# Minibinder variants against a Muribaculaceae hemerythrin-like domain-containing protein

The target is a hemerythrin-like domain-containing protein from Muribaculaceae, and the sequence used here may cover just one domain of it. The binder is a 74-residue minibinder with three helices.

Target sequence: MTLIRTTTSLSAVLLQEPSVIPVINRFGIRLGVSNATVGRICEIHSLDSNFVLAILNTLVNEGYFPENLLRGCGCHEVAGYLAKADNDCRRTLVPNVLAHFGRLMSTVSGESNMPMIHGMARHALASLDEAIECELTEVFPMVMQPDASRQADVYRMVARHTERMCDCWSEIADLRSMLVNLVSGEMDSNLLYAVIVAVGALENDLHKNNRLRSRILLPLLSETNPCGGAADSGQ

Starting binder sequence: RKRRRRLADFAVDYAGQLGKTDEQLEELKEQLEELLEEFAEIEAENPGDPPDELFFRFAAKAIEIFFAWLRKYA

Computed backbone of the complex, before any changes:
């Protein structure tokens, strides 16, 4: 996708990349955008357009690093966005996977590896929920504290937690691959497809938000302590 | 590899919820450890192979081991 600018039609972005729809909802923007540009929508919603553009471009373009746009962003804004994404994940994406999986399981008959794969799904989702709880109740509150004496500790905690979130994403990616490649037994093929789509939506959201942690949140924490321990830890 | 270890650990944890004895669970764990060692050797001998295909081969065998174990103690 080409670089999204203030003059870019929001409709054009959404039509090309529907996975952006949850993202704009987290900013309070509803569908029905007509011909409005990103810049106009930001003005209407009193949003910092540089922040919105950094988020959008980072999420839709894997090669995008928002280095210059980051200088106008605060850790509070990024953590605030990720907290909304975490809550959407817990309230919508995870329950959607569980609901579709439950319906699929009622159609499984004969000898099948589906009970084990279902157990794997529940385990991965519980691990994700625990990581989200930690992020919302421990990690983000530490990011929000204005205490320069603890900045290196905060950086290390966020870096370690980002690895934890990447592990959660990897488990969900493995689950989707097993559903495609390794399922056995008789079951409703449309419900299996629905589970795969639901798991894929969760996987994609986690992958994109992990990009925000690594390319935006961590660099912002590093800039306030550029000579800090994270760069030279070596251990 | 991390992915293979996570699957093996999950299989043991899931098996632990099925009301089997500690001795029965240890048998499953030993079989999965042997599989992990086998695949570590395959990975070392074939560093250019696609990692996703190695994981899927591991996963297929791990699932077979689990269900054979489950049937043995059903």
């Amino acid at each position: 996708m080409t670089l999204i600018r203030t003059t870019t039609s929001l409709s054009a972005v959404l039509l090309q990349e529907p996975s952006v729809i949850p993202v704009i909802n987290r900013f309070g923007i509803r569908l029905g955008v007509s011909n409005a540009t990103v810049g106009r929508i930001c003005e209407i919603h009193s949003l910092d357009s540089n922040f919105v553009l950094a988020i959008l471009n980072t999420l839709v373009n894997e090669g995008y690093f928002p280095e210059n746009l980051l200088r106008g962003c605060g850790c509070h804004e990024v953590a605030g966005y990720l907290a909304k994404a975490d809550n959407d994940c817990r309230r919508t994406l995870v329950p959607n996977v569980l609901a579709h999986f439950g319906r699929l399981m009622s159609t499984v008959s004969g000898e099948s590896n589906m009970p084990m794969i279902h157990g794997m799904a529940r385990h991965a989702l519980a691990s994700l929920d625990e990581a989200i709880e930690c992020e919302l109740t421990e990690v983000f509150p530490m990011v929000m504290q204005p205490d320069a004496s603890r900045q290196a500790d905060v950086y290390r905690m966020v870096a370690r937690h980002t690895e934890r979130m990447c592990d959660c994403w990897s488990e969900i990616a493995d689950l989707r691959s097993m559903l495609v490649n390794l399922v056995s037994g008789e079951m409703d093929s449309n419900l299996l497809y629905a589970v795969i789509v639901a798991v894929g939506a969760l996987e994609n959201d986690l992958h994109k938000n992990n990009r925000l942690r690594s390319r935006i949140l961590l660099p912002l924490l590093s800039e306030t302590n550029p000579c800090g321990g994270a760069a030279d830890s070596g251990q | 590899r991390k992915r293979r270890r996570r699957l093996a650990d999950f299989a043991v944890d899931y098996a632990g919820q099925l009301g089997k004895t500690d001795e029965q669970l240890e048998e499953l764990k030993e079989q999965l450890e042997e599989l992990l060692e086998e695949f570590a050797e395959i990975e070392a001998e074939n560093p250019g192979d696609p990692p996703d295909e190695l994981f899927f081969r591991f996963a297929a065998k791990a699932i077979e081991i689990f269900f054979a174990w489950l049937r043995k103690y059903a």

The site on the target is almost entirely helical and draws on two stretches of the chain. One includes S112, N113, P115, M116, G119, M120 and H123, and the other includes E163, D167, S170, E171, D174, S177, M178, N181 and L182.

All structures and changes in binding described here are computed, and none is measured in the lab. Each round applies one or more mutations to the best design so far, called the reference. Mutations always refer to the binder.

Round 1. The F56I variant probably binds far more strongly than the starting design. The starting design has no reliable placement on the target, so the contacts of its F56 are unknown. In the variant, I56 on binder helix 3 nestles against target S177, M178, N181 and L182. A likely explanation is that a compact, branched aliphatic side chain fits this methionine and leucine surface, whereas a rigid aromatic ring is too bulky or the wrong shape. F56I is carried forward, and the variant becomes the reference.

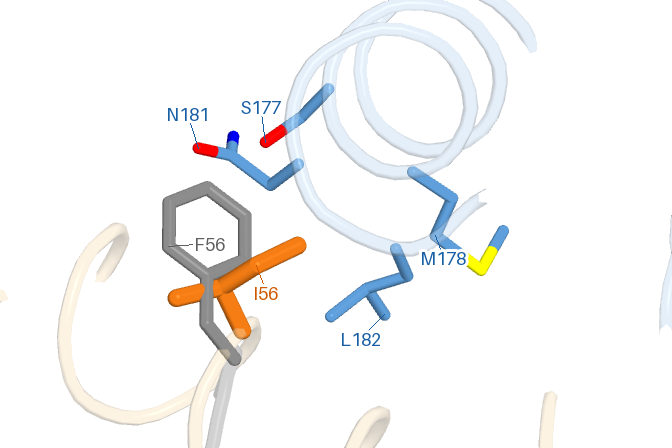
Binder mutation F56I, with the old side chain in gray, the new one in orange, and target S177, M178, N181 and L182 in blue. Here and below, any dashes link polar atoms that lie close in one sampled model; the discussion ignores those that don't recur across predictions.

Round 2. Should A11V/I63F be adopted, the target is expected to be held about as tightly as it is by the reference. On binder helix 1, A11 only grazes target M116, and V11 makes similarly light contact with M116 and M120. On helix 3, I63 rests against target M116, while the larger F63 also reaches I117, M120, M178 and L182. Binder F67, however, loses its contact with M116. The added hydrophobic packing may be offset by that loss, although the two mutations cannot be judged separately. Neither is kept.

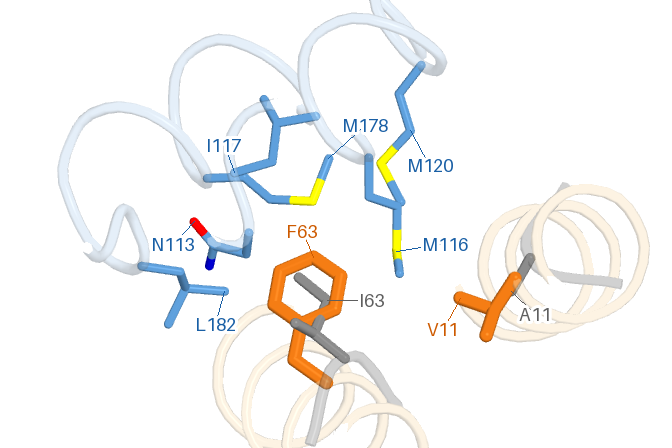
Binder mutations A11V/I63F, shown with target N113, M116, I117, M120, M178 and L182.

Round 3. The change is Y14V/I63W, and its predicted effect is a far looser hold on the target. In the reference, binder Y14 on helix 1 and I63 on helix 3 both lie against target M116. The variant cannot be placed with confidence, so it offers no new contacts to compare. Shrinking one side chain beside M116 while greatly enlarging another plausibly spoils the fit around that methionine, but either mutation could be responsible. The reference is unchanged.

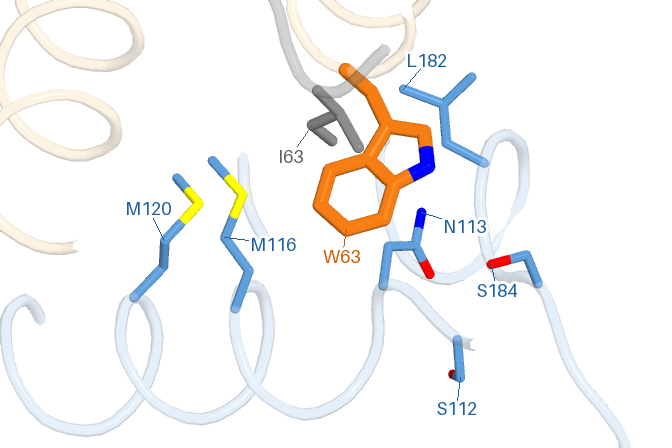
Binder mutation I63W, shown with target S112, N113, M116, M120, L182 and S184.

Round 4. Between the reference and the Q31L/L32F variant, neither is predicted to be clearly the better binder. Both positions are on binder helix 2 and have no consistent contact with the target before or after mutation. Elsewhere, binder F55 gains a contact with target M178, and binder I63 loses its contact with target M116. The extra hydrophobic bulk appears to shift the packing on helix 3 without a net benefit, and the pair is dropped.

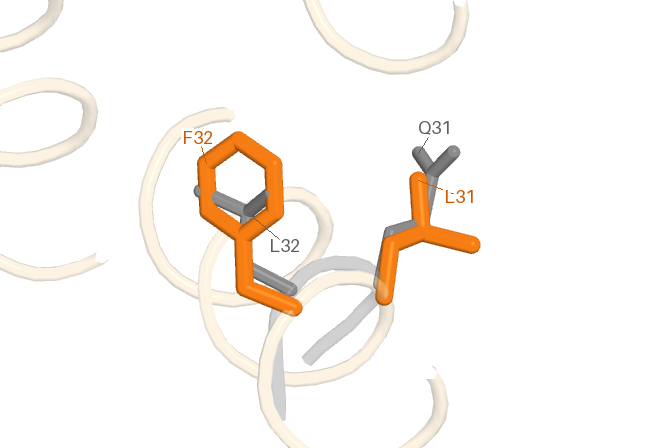
Binder mutations Q31L/L32F, with no target residue near enough to be drawn.

Round 5. As a variant of the reference, F55R/F67N is predicted to be a much weaker binder. On helix 3 of the reference, F55 lies against target D174, and F67 against target N113 and M116. With both replaced, no dependable binding arrangement emerges. An arginine near D174 might in principle form a salt bridge, but that possibility does not rescue this variant. Exchanging two broad nonpolar rings for polar groups probably removes useful packing, though the share of each mutation is unknown. Both phenylalanines stay.

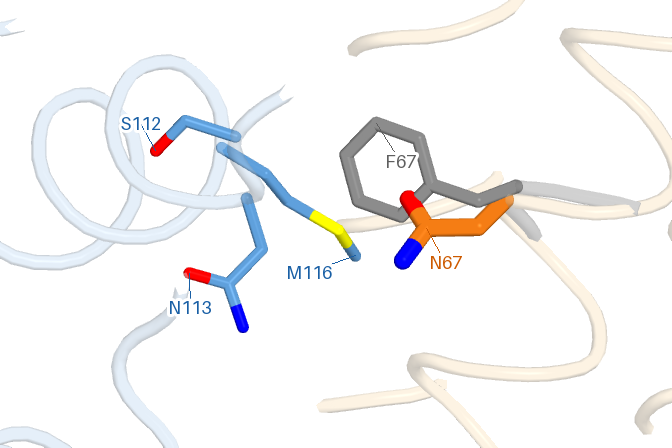
Binder mutation F67N, with the variant laid onto the reference's pose beside target S112, N113 and M116.

Round 6. In the model, F10I appears to leave the binder far worse at binding the target. F10 on binder helix 1 covers target G119, M120 and H123, whereas I10 keeps M120 and H123 but misses G119. Glycine leaves a shallow hollow on a helix surface, which a flat ring can probably fill better than a shorter, branched side chain. The wider interface also shifts. Binder R6 switches its salt bridge from target D174 to D167, binder L7 gains target M178 as I56 loses it, and binder I63 gains target N113 as F67 loses it. This suggests that F10 helps set the position of the whole binder, and it is retained.

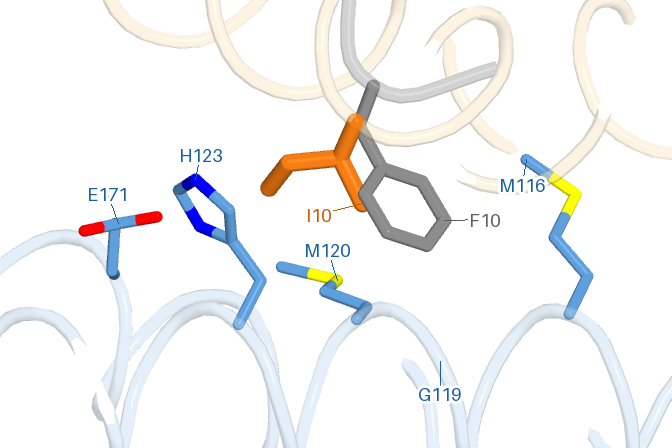
Binder mutation F10I, shown with target M116, G119, M120, H123 and E171.

Round 7. The I56Y variant probably binds much less strongly than the reference. Binder I56 sits against target S177, M178, N181 and L182. Y56 touches S177 and forms a hydrogen bond to it but gives up the rest of the patch, and binder F67 also comes away from target M116. A hydrogen bond that competes with water is unlikely to repay so much lost packing. Since phenylalanine also fares poorly here, the patch seems to suit an aliphatic side chain better than an aromatic one. I56 stays.

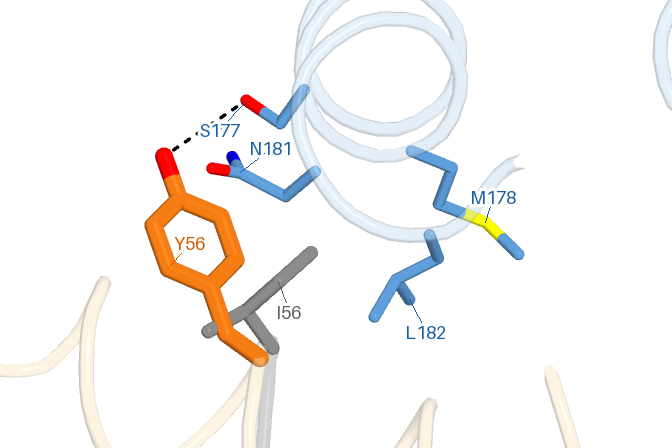
Binder mutation I56Y, shown with target S177, M178, N181 and L182.

Round 8. Should A11L/D13M be adopted, the target is expected to be held more tightly. Both positions are on binder helix 1. Where A11 only brushes target M116, L11 settles against it, and where D13 has no lasting contact, M13 lies against target H123. Binder F10 also gains M116 and binder F55 gains target M178, while binder F66 loses M116. The longer nonpolar side chains plausibly extend the packed surface around F10, but neither mutation is tested alone, so the credit belongs to the pair. Both are carried forward, making A11L/D13M/F56I the reference.

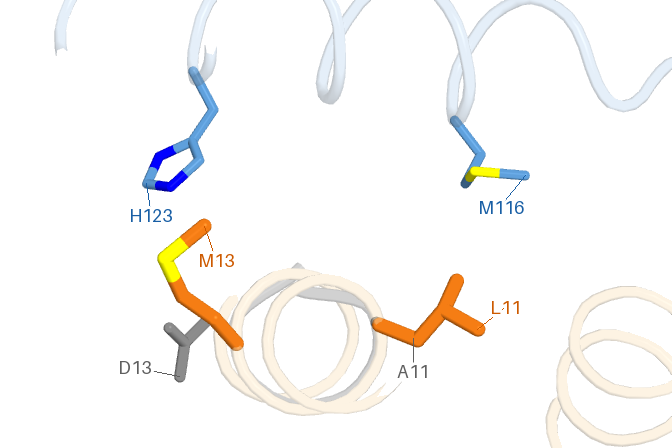
Binder mutations A11L/D13M, shown with target M116 and H123.

Round 9. The change is R1S, and its computed effect is a tighter hold on the target. The position is in a loop at the binder's N-terminus, and neither arginine nor serine makes a persistent contact with the target, so the contacts do not explain the gain. Serine often caps the start of a helix, and it would also ease the crowding of positive charge in this very basic segment, but both ideas are conjecture. R1S joins the reference.

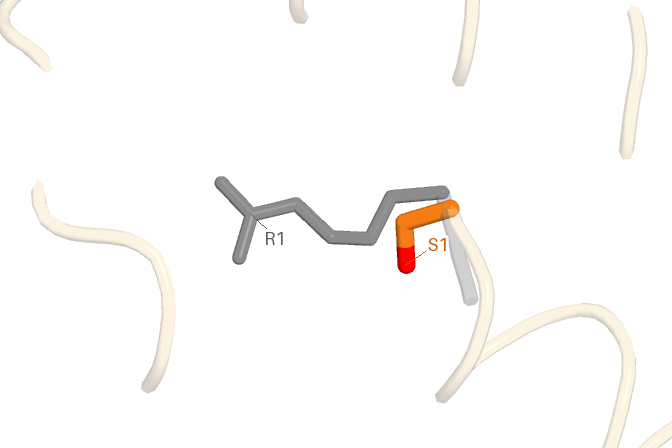
Binder mutation R1S, with no target residue close enough to be shown.

Round 10. Of the reference and the L7F variant, neither stands out as the better binder in the prediction. L7 on binder helix 1 touches target M178, and F7 keeps that contact while extending to target M116 and M120. Aromatic rings generally pair well with methionine, and there seems to be room for one here, yet the broader contact brings no clear advantage. L7 is kept.

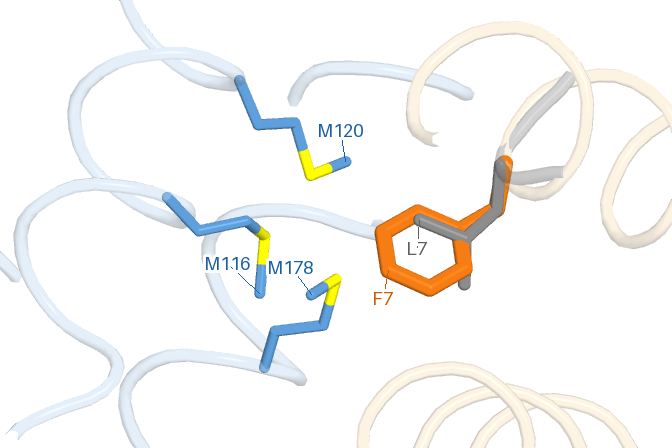
Binder mutation L7F, shown with target M116, M120 and M178.

Round 11. As a variant of the reference, A40E is predicted to be about equally effective at binding. Position 40 is on binder helix 2, where neither alanine nor glutamate engages the target consistently. The new negative charge presumably lies too far from the site to matter, and the mutation is not taken up.

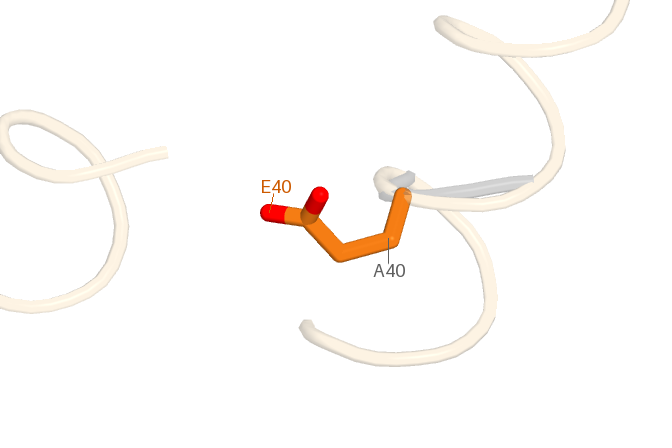
Binder mutation A40E, with no target residue in drawing range.

Round 12. In the model, L7V appears to leave the binder no better or worse at binding the target. Binder L7 reaches target M178, while the shorter V7 has no regular partner on the target. Together with L7F, this suggests that direct contact from position 7 contributes little, since it can be widened or removed with much the same result. The reference keeps L7.

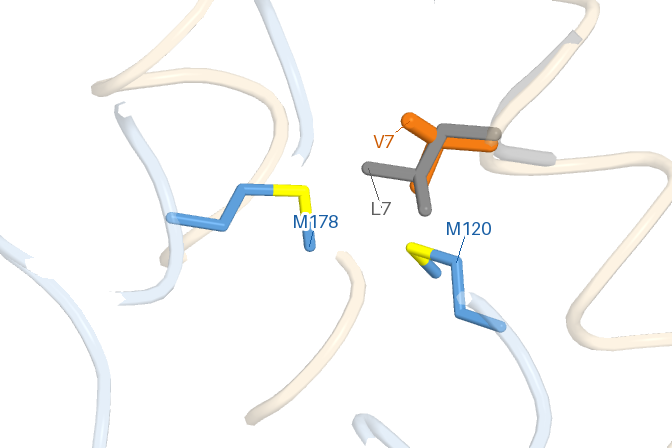
Binder mutation L7V, shown with target M120 and M178.

Round 13. The E41R variant probably binds about as strongly as the reference. The mutation reverses a charge on binder helix 2, and neither side chain forms a stable contact with the target. The site has several acidic residues, but an added arginine seems to offer nothing when it is not placed to pair with them. E41 remains.

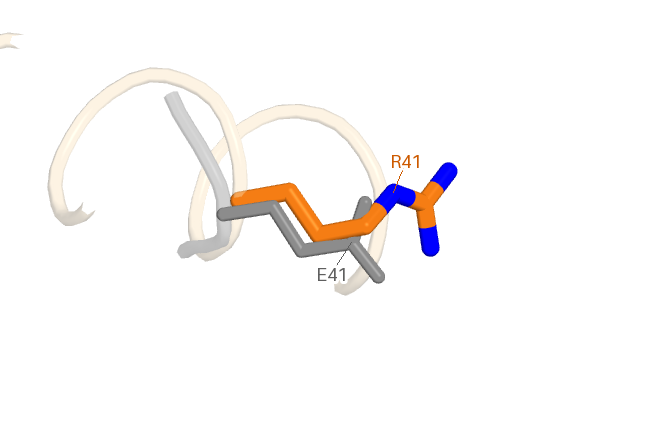
Binder mutation E41R, with no target residue near enough to appear.

Round 14. Should W69L be adopted, the target is expected to be held about equally tightly. Although position 69 is on binder helix 3, neither tryptophan nor leucine maintains contact with the target. Binder Y14 gains a hydrogen bond to the backbone of target P115, without an evident benefit. The large indole ring thus appears dispensable for predicted binding, but the mutation is not carried forward.

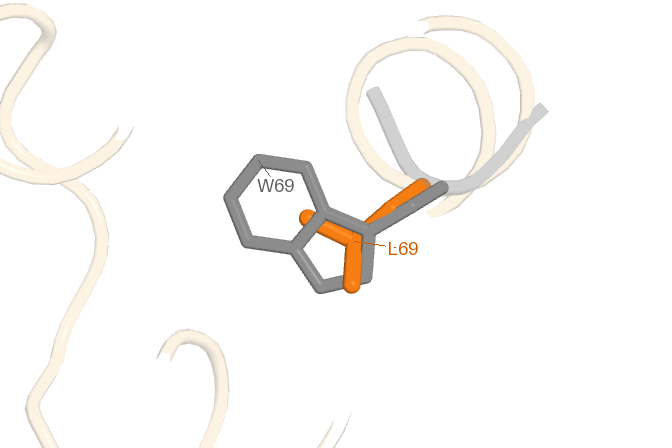
Binder mutation W69L, with no target residue close enough to be drawn.

Round 15. The change is L7G, and its predicted effect is a looser hold on the target. The contact between binder L7 and target M178 disappears, and binder F55 loses M178 as well. Valine also lacks the direct contact and is tolerated, so that loss alone is an unlikely cause. Glycine favors helices poorly and has no side chain to support its neighbors, so it may loosen helix 1 and the packing nearby. The mutation is rejected.

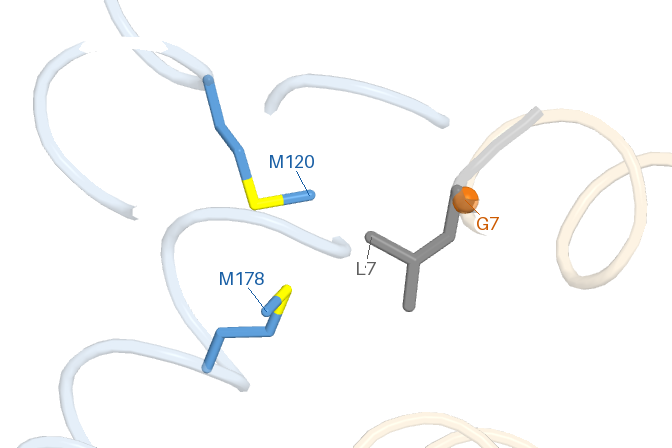
Binder mutation L7G, shown with target M120 and M178.

The best design overall is the reference established in round 9, R1S/A11L/D13M/F56I. It is predicted to bind far better than the starting design, and its interface is modelled with confidence.

Final binder sequence: SKRRRRLADFLVMYAGQLGKTDEQLEELKEQLEELLEEFAEIEAENPGDPPDELFIRFAAKAIEIFFAWLRKYA

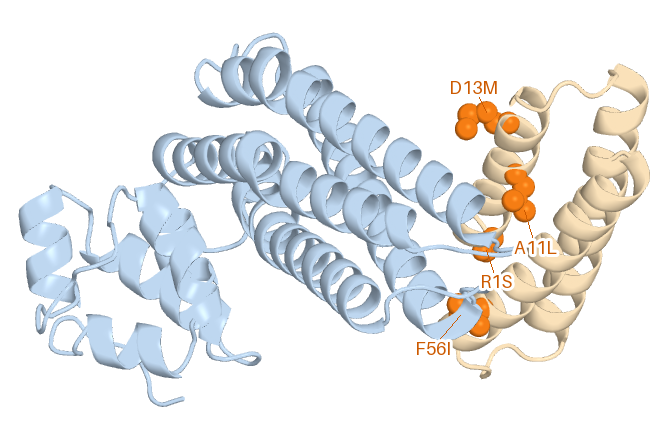
The whole final complex, with the target in pale blue, the binder in pale orange and the side chains that differ from the start as orange spheres.

The predictions favor a binder that covers the target's methionine-rich surface with nonpolar side chains from helices 1 and 3. The clearest preferences are a compact aliphatic residue at binder position 56, against target S177, M178, N181 and L182, and an aromatic ring at position 10, across target M116, G119, M120 and H123. Binder L11 and M13, favored as a pair, add longer nonpolar side chains against target M116 and H123. Binder Y14, I63 and F67 also gather around M116, and binder F55 covers target D174 and M178, though these positions are tested only in double mutants. Alongside this core, the final model has salt bridges from binder K2 to target E163 and D167, and from binder R3 and R6 to target D174. Basic residues seem suited there, but no round tests them.

The predictions disfavor phenylalanine or tyrosine at binder position 56, isoleucine in place of the ring at 10, glycine at the otherwise tolerant position 7, and the combinations Y14V/I63W and F55R/F67N. The mutations tried on helix 2 and at position 69 make little difference, while serine is preferred to arginine at position 1 for reasons the contacts do not reveal. Added contact alone does not reliably improve predicted binding, which appears to depend more on matching side-chain shape to each patch of the target.